# A nanobody against the HPr family phosphocarrier protein of Desulfogranum marinum

The target is the HPr family phosphocarrier protein from Desulfogranum marinum.

Target sequence: MSQVIASYNIGNSKGVHGRVATKLAEIALEFDVEVLIEHNGSQVSCDSILDVLSMALVHGSEVQVILSGEKARSALVEIGAVLTAENDP

Starting nanobody, with both chains numbered sequentially from the first residue shown: QVQLVESGGGLVQAGGSLRLSCAASGLTFSDYILGWFRQAPGKEREFVAAIDSDGSTHYADSVKGRFTISRDNSKNTQYLQMNSLKPEDTAVYYCAALRLYSGTPYEPVLYWGQGTQVTVSS

Here is the predicted structure of the unmutated complex.
Amino acid sequence: MSQVIASYNIGNSKGVHGRVATKLAEIALEFDVEVLIEHNGSQVSCDSILDVLSMALVHGSEVQVILSGEKARSALVEIGAVLTAENDP
Amino acid sequence: QVQLVESGGGLVQAGGSLRLSCAASGLTFSDYILGWFRQAPGKEREFVAAIDSDGSTHYADSVKGRFTISRDNSKNTQYLQMNSLKPEDTAVYYCAALRLYSGTPYEPVLYWGQGTQVTVSS
């Protein structure tokens, strides 16, 4: 199993809200990867939209994403597009 | 001054084929993860395909078996071969290039092209 860890600053002006959290879960399913988000020592799985929302990630928050699976590197193309975009997916 | 320039878009009848190209200047693709996205009017941007530096690929379910992504590092270019086109493939197609700069964790930088229009008529 390949694993990658990447740092992002949240680009969305509204932070990681419902549409963003839903898209992250969809990407995990699409690429068959596990996606974890870590912020300030707390870590949640993107499979749980409610857990992601509970992190209250705002514009400019620095997060680490931890992806596991055979297509983890390729999934970062879509993860990166979602997390760094200034507008909703 | 990084620039990604798509070409090869146009009007084609359903069932037809198109080949999109994306050439880069200001960066060298060889260590990049490359990809294509598309966006139809009034719809959200959609992932289409990705190819890693080792040549491994991933495709959206809606295009599997019809589209093929490839790269030619000697020409600093990536391609999207689109066969068996359907009207629902109508969109602006954007090429993307992702660099994972060294470090743990990686520090990703994602570059985008300007887009090329693909229109598939029935």

The structures and the verdicts on binding given here all come from computation; none has been measured.

## The CDR loops over the target's strand and helix

Consider Ser53→Phe + Pro105→Gly, which is predicted to worsen binding by a wide margin. In the parent, here the starting design, Ser53 in CDR2 only just reaches the target's Arg73, while Pro105 in CDR3 packs against the target's Ile5, Ala6 and Gln64. The model cannot settle how this candidate sits, so its new contacts are unknown. Glycine has no side chain to replace proline's packing, which may contribute, but the two mutations cannot be separated. The parent stays.

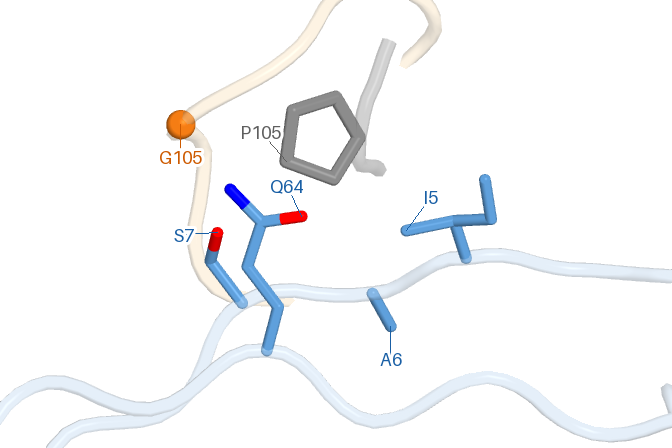
Close-up of Pro105→Gly laid onto the earlier design's pose, with the old side chain gray, the new one orange and the target's Ile5, Ala6, Ser7 and Gln64 blue. Here and below, any dashes link polar atoms that lie close in one sampled model; the text counts only contacts that most of the models share.

In this binder, Ile33→Phe + Leu100→Trp is predicted to reduce binding greatly. Ile33 in CDR1 packs on the target's Arg73 and Val77, and Leu100 in CDR3 packs on the target's Leu76. With both replaced, no reliable placement emerges. Both mutations put a larger aromatic ring where an aliphatic side chain fitted, so crowding is a plausible cause, though either one could be responsible. The parent is unchanged.

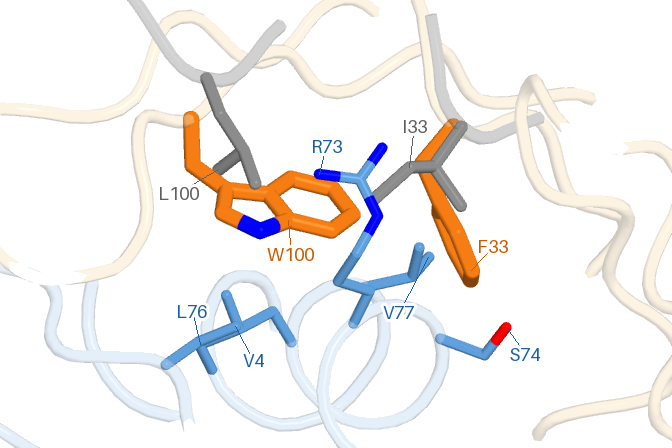
Close-up of Ile33→Phe + Leu100→Trp laid onto the earlier design's pose, with the target's Val4, Arg73, Ser74, Leu76 and Val77.

The Leu98→Phe + Leu110→Asn variant is predicted to be a much weaker binder than the parent. Both positions are in CDR3: Leu98 packs on the target's Leu76 and Val77, and Leu110 on the target's Ala81. The variant's pose is too uncertain to read. Asparagine is polar and suits a greasy contact poorly, which may be part of the problem; the share due to phenylalanine is unknown. The parent carries on.

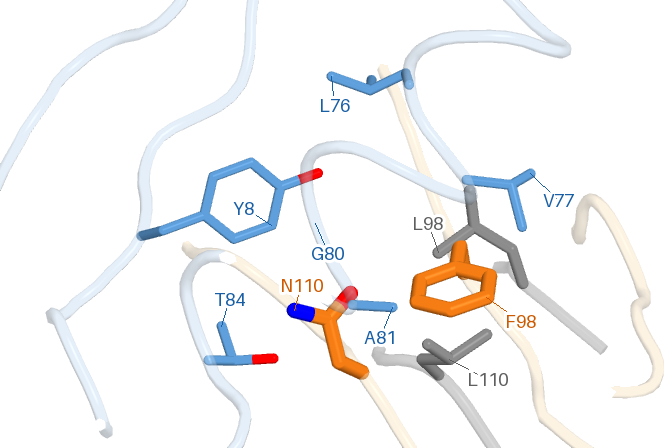
Close-up of Leu98→Phe + Leu110→Asn, with the target's Tyr8, Leu76, Val77, Gly80, Ala81 and Thr84.

With Ala50→His + Tyr106→Gly, the overall complex is predicted to be far more loosely bound. Ala50 in CDR2 sits at the margin of the target's Ser74. Tyr106 in CDR3 does much more: it packs on the target's Val4 and Ala6, and its backbone hydrogen-bonds with the backbones of the target's Ile5 and Ser7. The prediction gives no dependable pose for the candidate. Loss of the tyrosine side chain is a likely contributor, but histidine at 50 may matter too. The parent is kept.

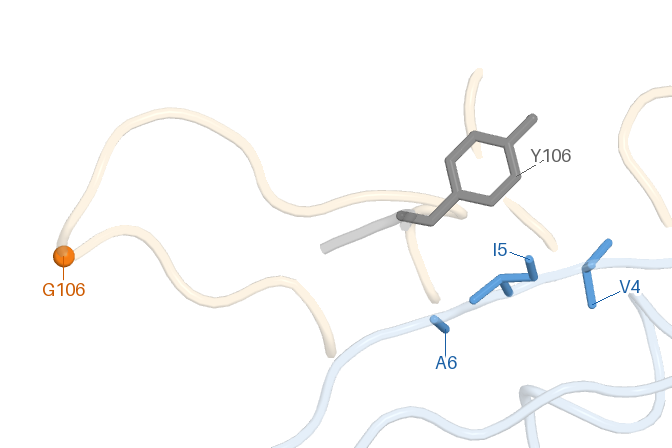
Close-up of Tyr106→Gly laid onto the earlier design's pose, with the target's Val4, Ile5 and Ala6.

The Leu100→Thr variant's predicted binding to the target falls far below the parent's. This is a single mutation, so the result belongs to position 100 alone. The parent's leucine packs on the target's Leu76; the threonine version has no trustworthy placement. Threonine is smaller and partly polar, so it probably makes a poorer partner for another leucine. The parent remains in place.

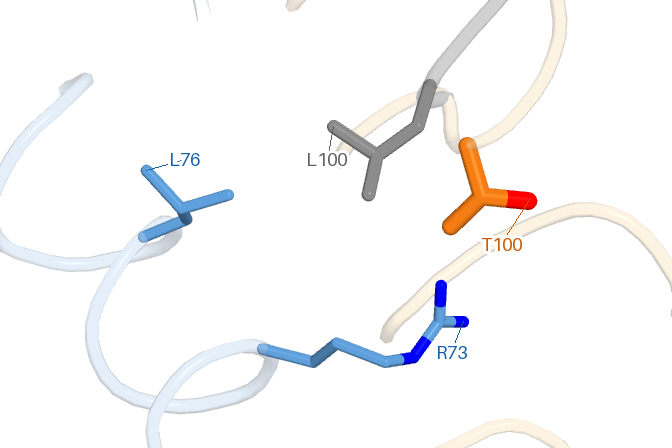
Close-up of Leu100→Thr laid onto the earlier design's pose, with the target's Arg73 and Leu76.

## From Tyr8 to Arg73 on the target

Consider Pro108→Ala, which is predicted to improve binding. Pro108, in CDR3, packs on the target's Ala6 and Tyr8. Alanine keeps the contact with Tyr8, gives up the one with Ala6, and adds a backbone-to-backbone hydrogen bond with the target's Ser7. Proline is poorly suited to backbone hydrogen bonding, so removing it may be what allows this bond. Elsewhere, the binder's Glu44 gains a salt bridge with the target's Arg19, and Leu110 now also packs on the target's Gly80. This candidate becomes the parent.

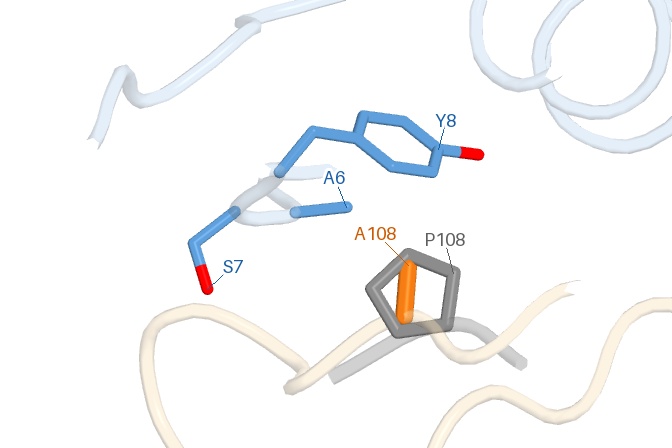
Close-up of Pro108→Ala, with the target's Ala6, Ser7 and Tyr8.

In this binder, Ile33→Ala is predicted to reduce binding greatly. Ile33 in CDR1 packs on the target's Arg73 and Val77. Alanine leaves the complex without a clear predicted arrangement. As the only mutation, it points directly at the side chain: alanine is probably too small to cover the surface that isoleucine covers. The parent does not change.

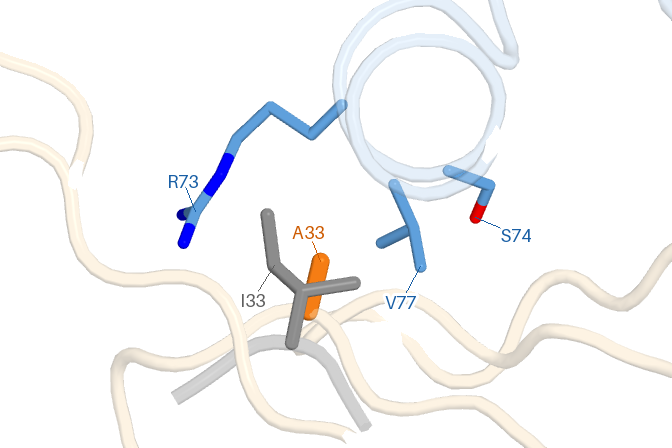
Close-up of Ile33→Ala, with the target's Arg73, Ser74 and Val77.

The Ala50→Asp + Glu107→Phe variant is predicted to be a much weaker binder than the parent. In the parent, both residues sit at the fringe, Ala50 of CDR2 beside the target's Ser74 and Glu107 of CDR3 beside the target's Ser7. The model is unsure where the new side chains go. The modest old contacts do not explain so large a loss, and the two mutations cannot be told apart. The parent is retained.

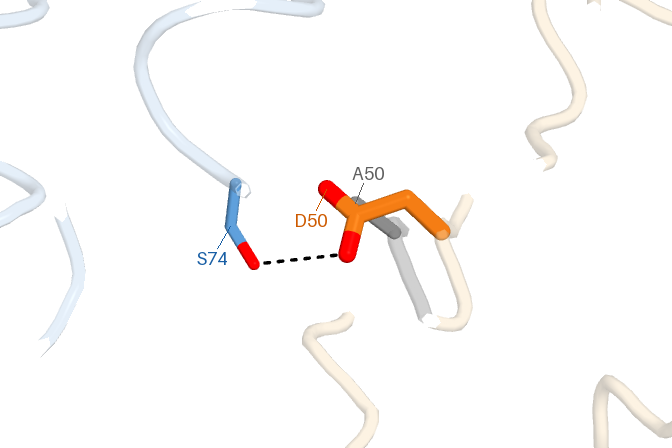
Close-up of Ala50→Asp, with the target's Ser74.

With Ser102→Asp + Thr104→Gly, the overall complex is predicted to be more tightly bound. Both positions lie in CDR3, and neither holds a steady contact with the target before or after. The changes appear nearby: the binder's Leu100 now packs on the target's Arg73 as well as Leu76, while Pro105 lets go of the target's Ile5 and Ala6, and Tyr106 of the target's Val4. On balance these contacts do not explain the gain. A shift in the loop's own shape is possible, since glycine is flexible, but the credit stays with the pair. This candidate is the new parent.

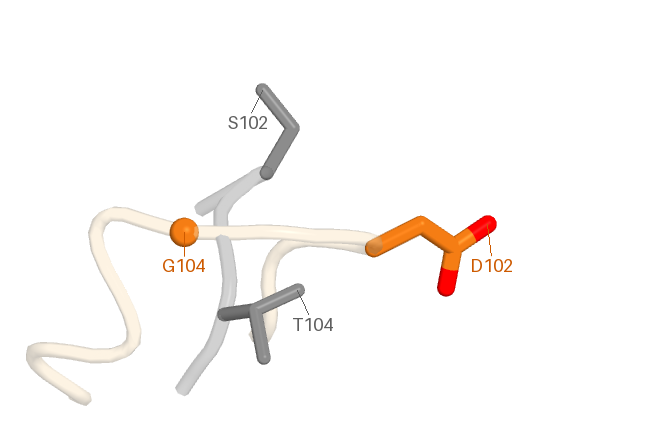
Close-up of Ser102→Asp + Thr104→Gly, the old binder laid onto the new pose, with no target residue close enough to be drawn.

## The Lys71 corner and the CDR3 contacts

The Thr57→Tyr + Leu100→Met variant's predicted binding to the target falls far below the parent's. Thr57 in CDR2 hydrogen-bonds through its backbone to the target's Lys71, and the tyrosine version keeps that bond. In CDR3, methionine still packs on the target's Leu76 but trades Arg73 for Ala6. Ala50 even gains packing on the target's Ser74. The listed contacts therefore do not account for the size of the drop. The parent holds.

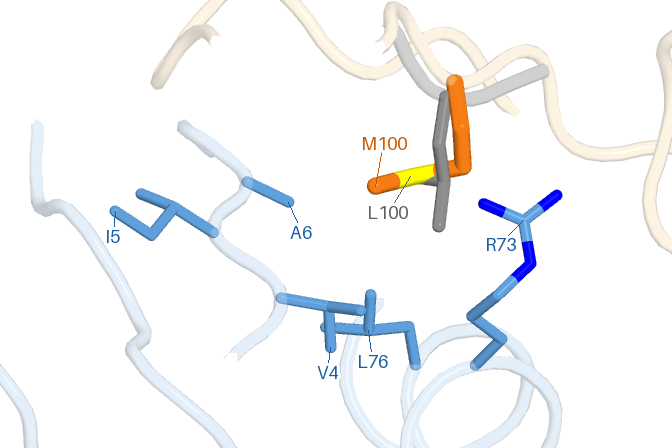
Close-up of Leu100→Met, with the target's Val4, Ile5, Ala6, Arg73 and Leu76.

Consider Thr57→Tyr, which is predicted to worsen binding by a wide margin even alone. Here the backbone hydrogen bond to the target's Lys71 is gone, and residue 57 is left with only a marginal approach to that lysine. The preceding candidate kept the bond and still fared badly, so its loss cannot be the whole story. Tyrosine's greater bulk is a likelier common factor. The parent stays as it is.

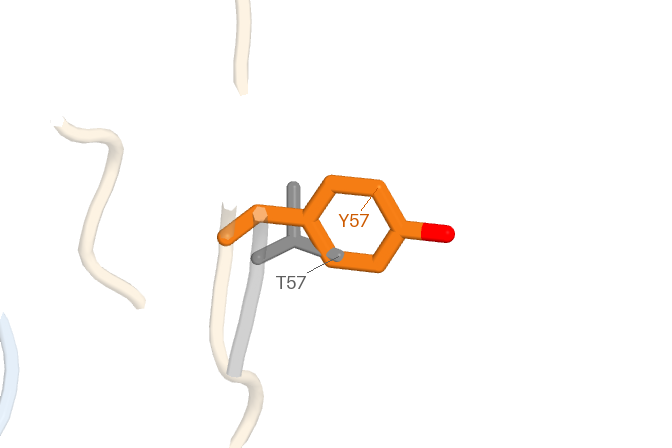
Close-up of Thr57→Tyr, with no target residue close enough to be drawn.

In this binder, Leu100→Met + Tyr106→Trp is predicted to reduce binding greatly. Leu100 packs on the target's Arg73 and Leu76; Tyr106 packs on the target's Ile5 and Ala6, with a backbone-to-backbone hydrogen bond to Ser7. No firm pose is predicted for the double variant, so the fate of these contacts is unclear. Tryptophan is larger than tyrosine and may crowd the site, but methionine could equally be at fault. The parent is carried forward.

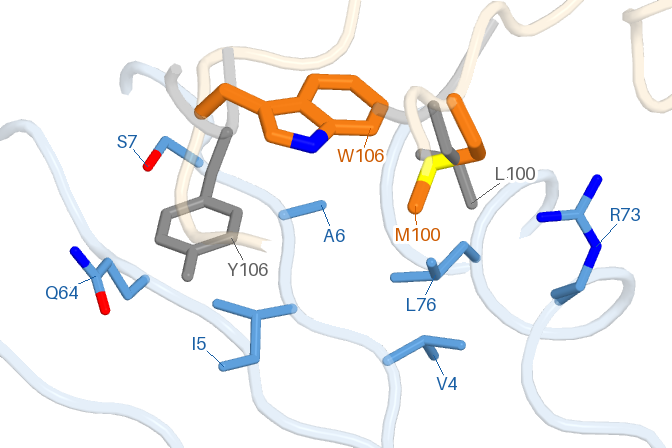
Close-up of Leu100→Met + Tyr106→Trp, with the target's Val4, Ile5, Ala6, Ser7, Gln64, Arg73 and Leu76.

The Ala108→Leu + Leu110→Phe variant is predicted to be a much weaker binder than the parent. Ala108 packs on the target's Tyr8 and shares a backbone-to-backbone hydrogen bond with the target's Ser7; Leu110 packs on the target's Gly80 and Ala81. The new arrangement cannot be read with confidence. Both CDR3 side chains grow, so a tight fit may be disturbed, at one position or both. The parent remains.

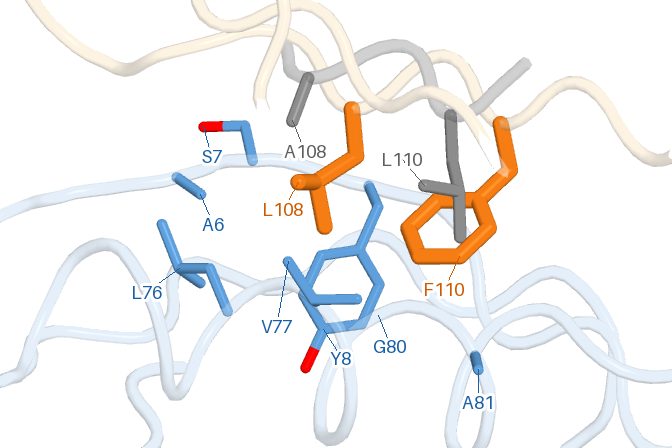
Close-up of Ala108→Leu + Leu110→Phe, with the target's Ala6, Ser7, Tyr8, Leu76, Val77, Gly80 and Ala81.

With Pro105→Glu + Glu107→Arg, the overall complex is predicted to be more tightly bound. In the parent, Pro105 has no steady contact with the target and Glu107 hovers near the target's Ser7. Glu105 now hydrogen-bonds through its backbone to Ser7, while Arg107 stays as peripheral as the glutamate was. Replacing proline may make that bond possible. It does not involve the glutamate's charge, and a contribution from Arg107 cannot be excluded. This candidate takes over as the parent.

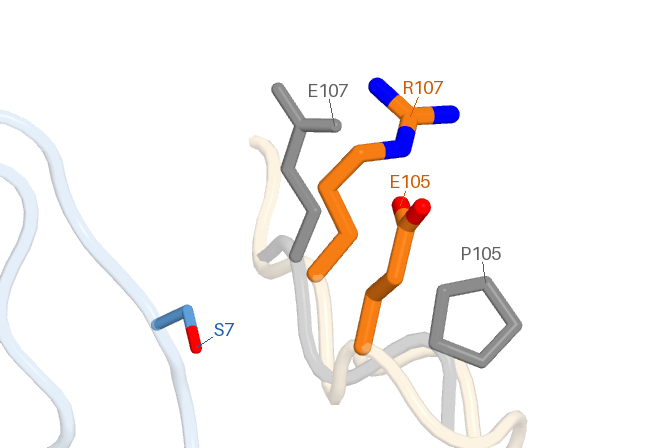
Close-up of Pro105→Glu + Glu107→Arg, with the target's Ser7.

## Arg73, Ser7 and the Glu30–Phe31 patch

The Asp52→Pro + Tyr106→Ser variant's predicted binding to the target falls below the parent's, a plain loss. Asp52 in CDR2 packs on the target's Arg73 and forms a salt bridge with it. Proline keeps the packing and adds Ser74, but has no charge to offer. In CDR3, serine gives up tyrosine's packing on the target's Ile5 and its backbone bond with Ser7. The binder's His58 also loses its hydrogen bond to the target's Lys71, though Ala50 gains packing on Ser74. Losing the salt bridge probably hurts, but its share is not isolated. The parent is kept.

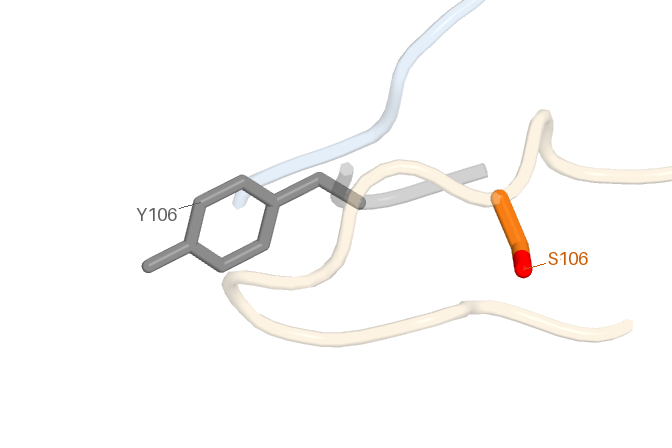
Close-up of Tyr106→Ser, the old binder laid onto the new pose, with no target residue close enough to be drawn.

Consider Ala108→Leu, which is predicted to worsen binding by a wide margin. Alone in CDR3, this mutation replaces the small residue that packs on the target's Tyr8 and pairs by backbone with the target's Ser7. The model offers no settled pose. Leucine's extra bulk is the likely difficulty. The parent is unaltered.

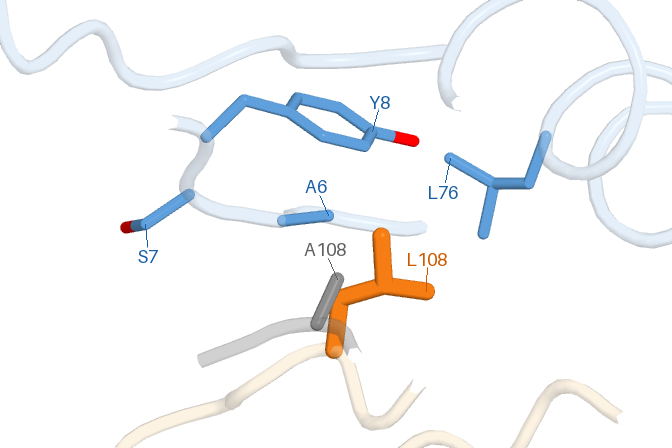
Close-up of Ala108→Leu, with the target's Ala6, Ser7, Tyr8 and Leu76.

In this binder, His58→Leu + Tyr106→Trp is predicted to reduce binding greatly. His58 in CDR2 packs on the target's Glu30, Phe31 and Lys71 and hydrogen-bonds to Lys71. Leucine still packs on Phe31 and Lys71, and adds Ser74 and Ala75, but cannot replace the hydrogen bond. Trp106 keeps its contacts with the target's Ile5 and Ser7. Around them, Glu105 loses its bond to Ser7, Leu98 leaves Tyr8, Leu110 leaves Gly80, and the binder's Asp61 comes close to the like-charged Glu30 of the target. The lost polar contact may matter, but the cause is shared. The parent stands.

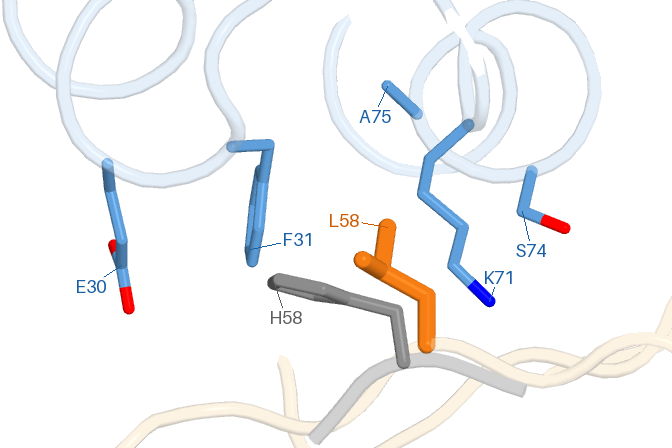
Close-up of His58→Leu, with the target's Glu30, Phe31, Lys71, Ser74 and Ala75.

The Asp52→Phe variant is predicted to be a much weaker binder than the parent. Asp52 in CDR2 is the salt-bridge partner of the target's Arg73, and here it changes alone. The phenylalanine version has no pose that can be relied on. An uncharged ring cannot form that salt bridge, which fits the loss. The parent goes forward unchanged.

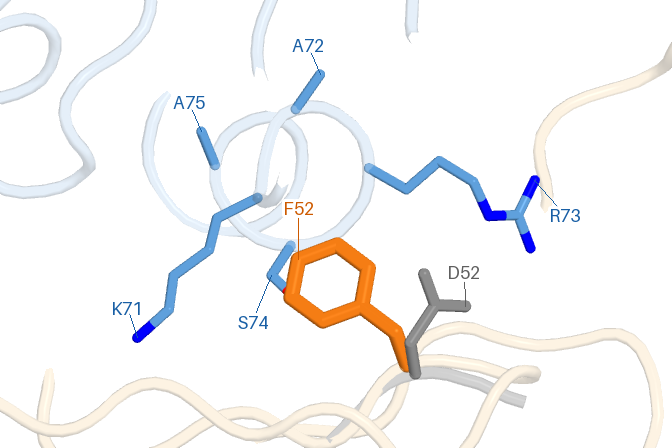
Close-up of Asp52→Phe laid onto the earlier design's pose, with the target's Lys71, Ala72, Arg73, Ser74 and Ala75.

With Leu100→Phe + Tyr106→Trp, the overall complex is predicted to be far more loosely bound. In CDR3, Leu100 packs on the target's Leu76, while Tyr106 packs on the target's Ile5 and bonds by backbone with Ser7. The double variant's placement stays unresolved. Both side chains become larger, so crowding is again possible, with no way to divide the blame. The parent is not replaced.

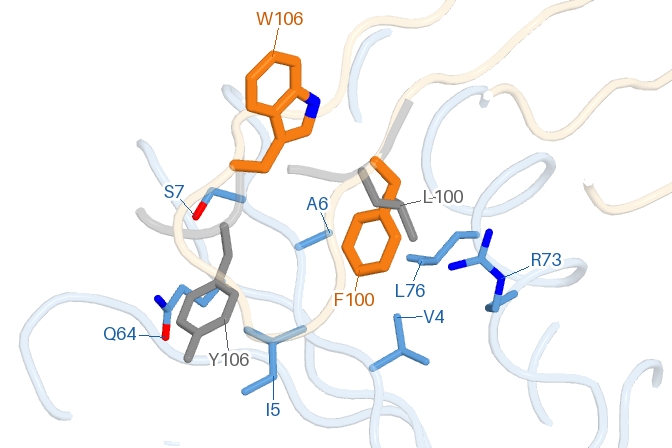
Close-up of Leu100→Phe + Tyr106→Trp, with the target's Val4, Ile5, Ala6, Ser7, Gln64, Arg73 and Leu76.

## The best design as a whole

The best design is the last parent, carrying Ser102→Asp, Thr104→Gly, Pro105→Glu, Glu107→Arg and Pro108→Ala. It is predicted to bind far more strongly than the starting nanobody, with a confidently modelled interface.

Best design: QVQLVESGGGLVQAGGSLRLSCAASGLTFSDYILGWFRQAPGKEREFVAAIDSDGSTHYADSVKGRFTISRDNSKNTQYLQMNSLKPEDTAVYYCAALRLYDGGEYRAVLYWGQGTQVTVSS

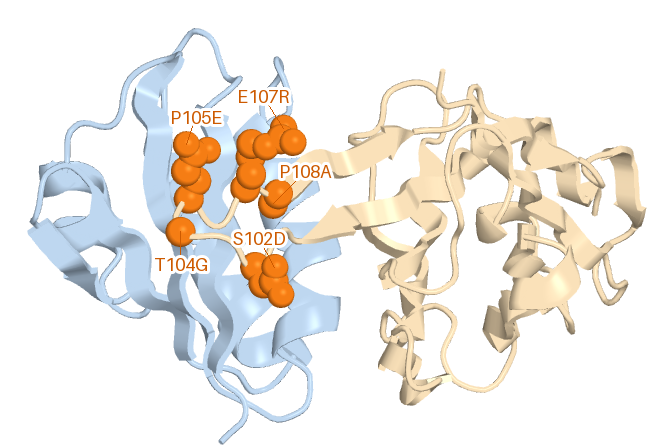
The whole final complex, with the target pale blue, the binder pale orange and the side chains that differ from the start shown as orange spheres.

## What this target wants from a binder

The predictions favor aliphatic side chains against the target's helix around Arg73, Leu76 and Val77. Isoleucine at binder position 33 and leucine at 100 carry much of this: alanine at 33 and threonine at 100 each fare far worse alone. Larger or different replacements there also fail, but always in company. Leucines at 98 and 110 look worth keeping, on evidence from paired mutations only.

The target's Arg73 calls for a negative charge, supplied by Asp52; phenylalanine there is heavily disfavored. Near the target's Lys71, a small Thr57 is preferred to tyrosine, and His58 offers both packing and a hydrogen bond, though its value is not isolated.

Along the target's Ile5–Tyr8 stretch, the predictions favor backbone pairing with little bulk. Alanine at 108 does better than either proline or leucine, each compared singly. Glutamate at 105 contributes a bond through its backbone, so its side chain may not be what counts. Tyr106 is best kept, although glycine, serine and tryptophan were only ever seen beside other mutations.

The things to avoid are added bulk at 57 and 108, lost bulk at 33, and a lost charge at 52. The gain from Asp102 and Gly104 belongs to the pair and remains unexplained by contacts.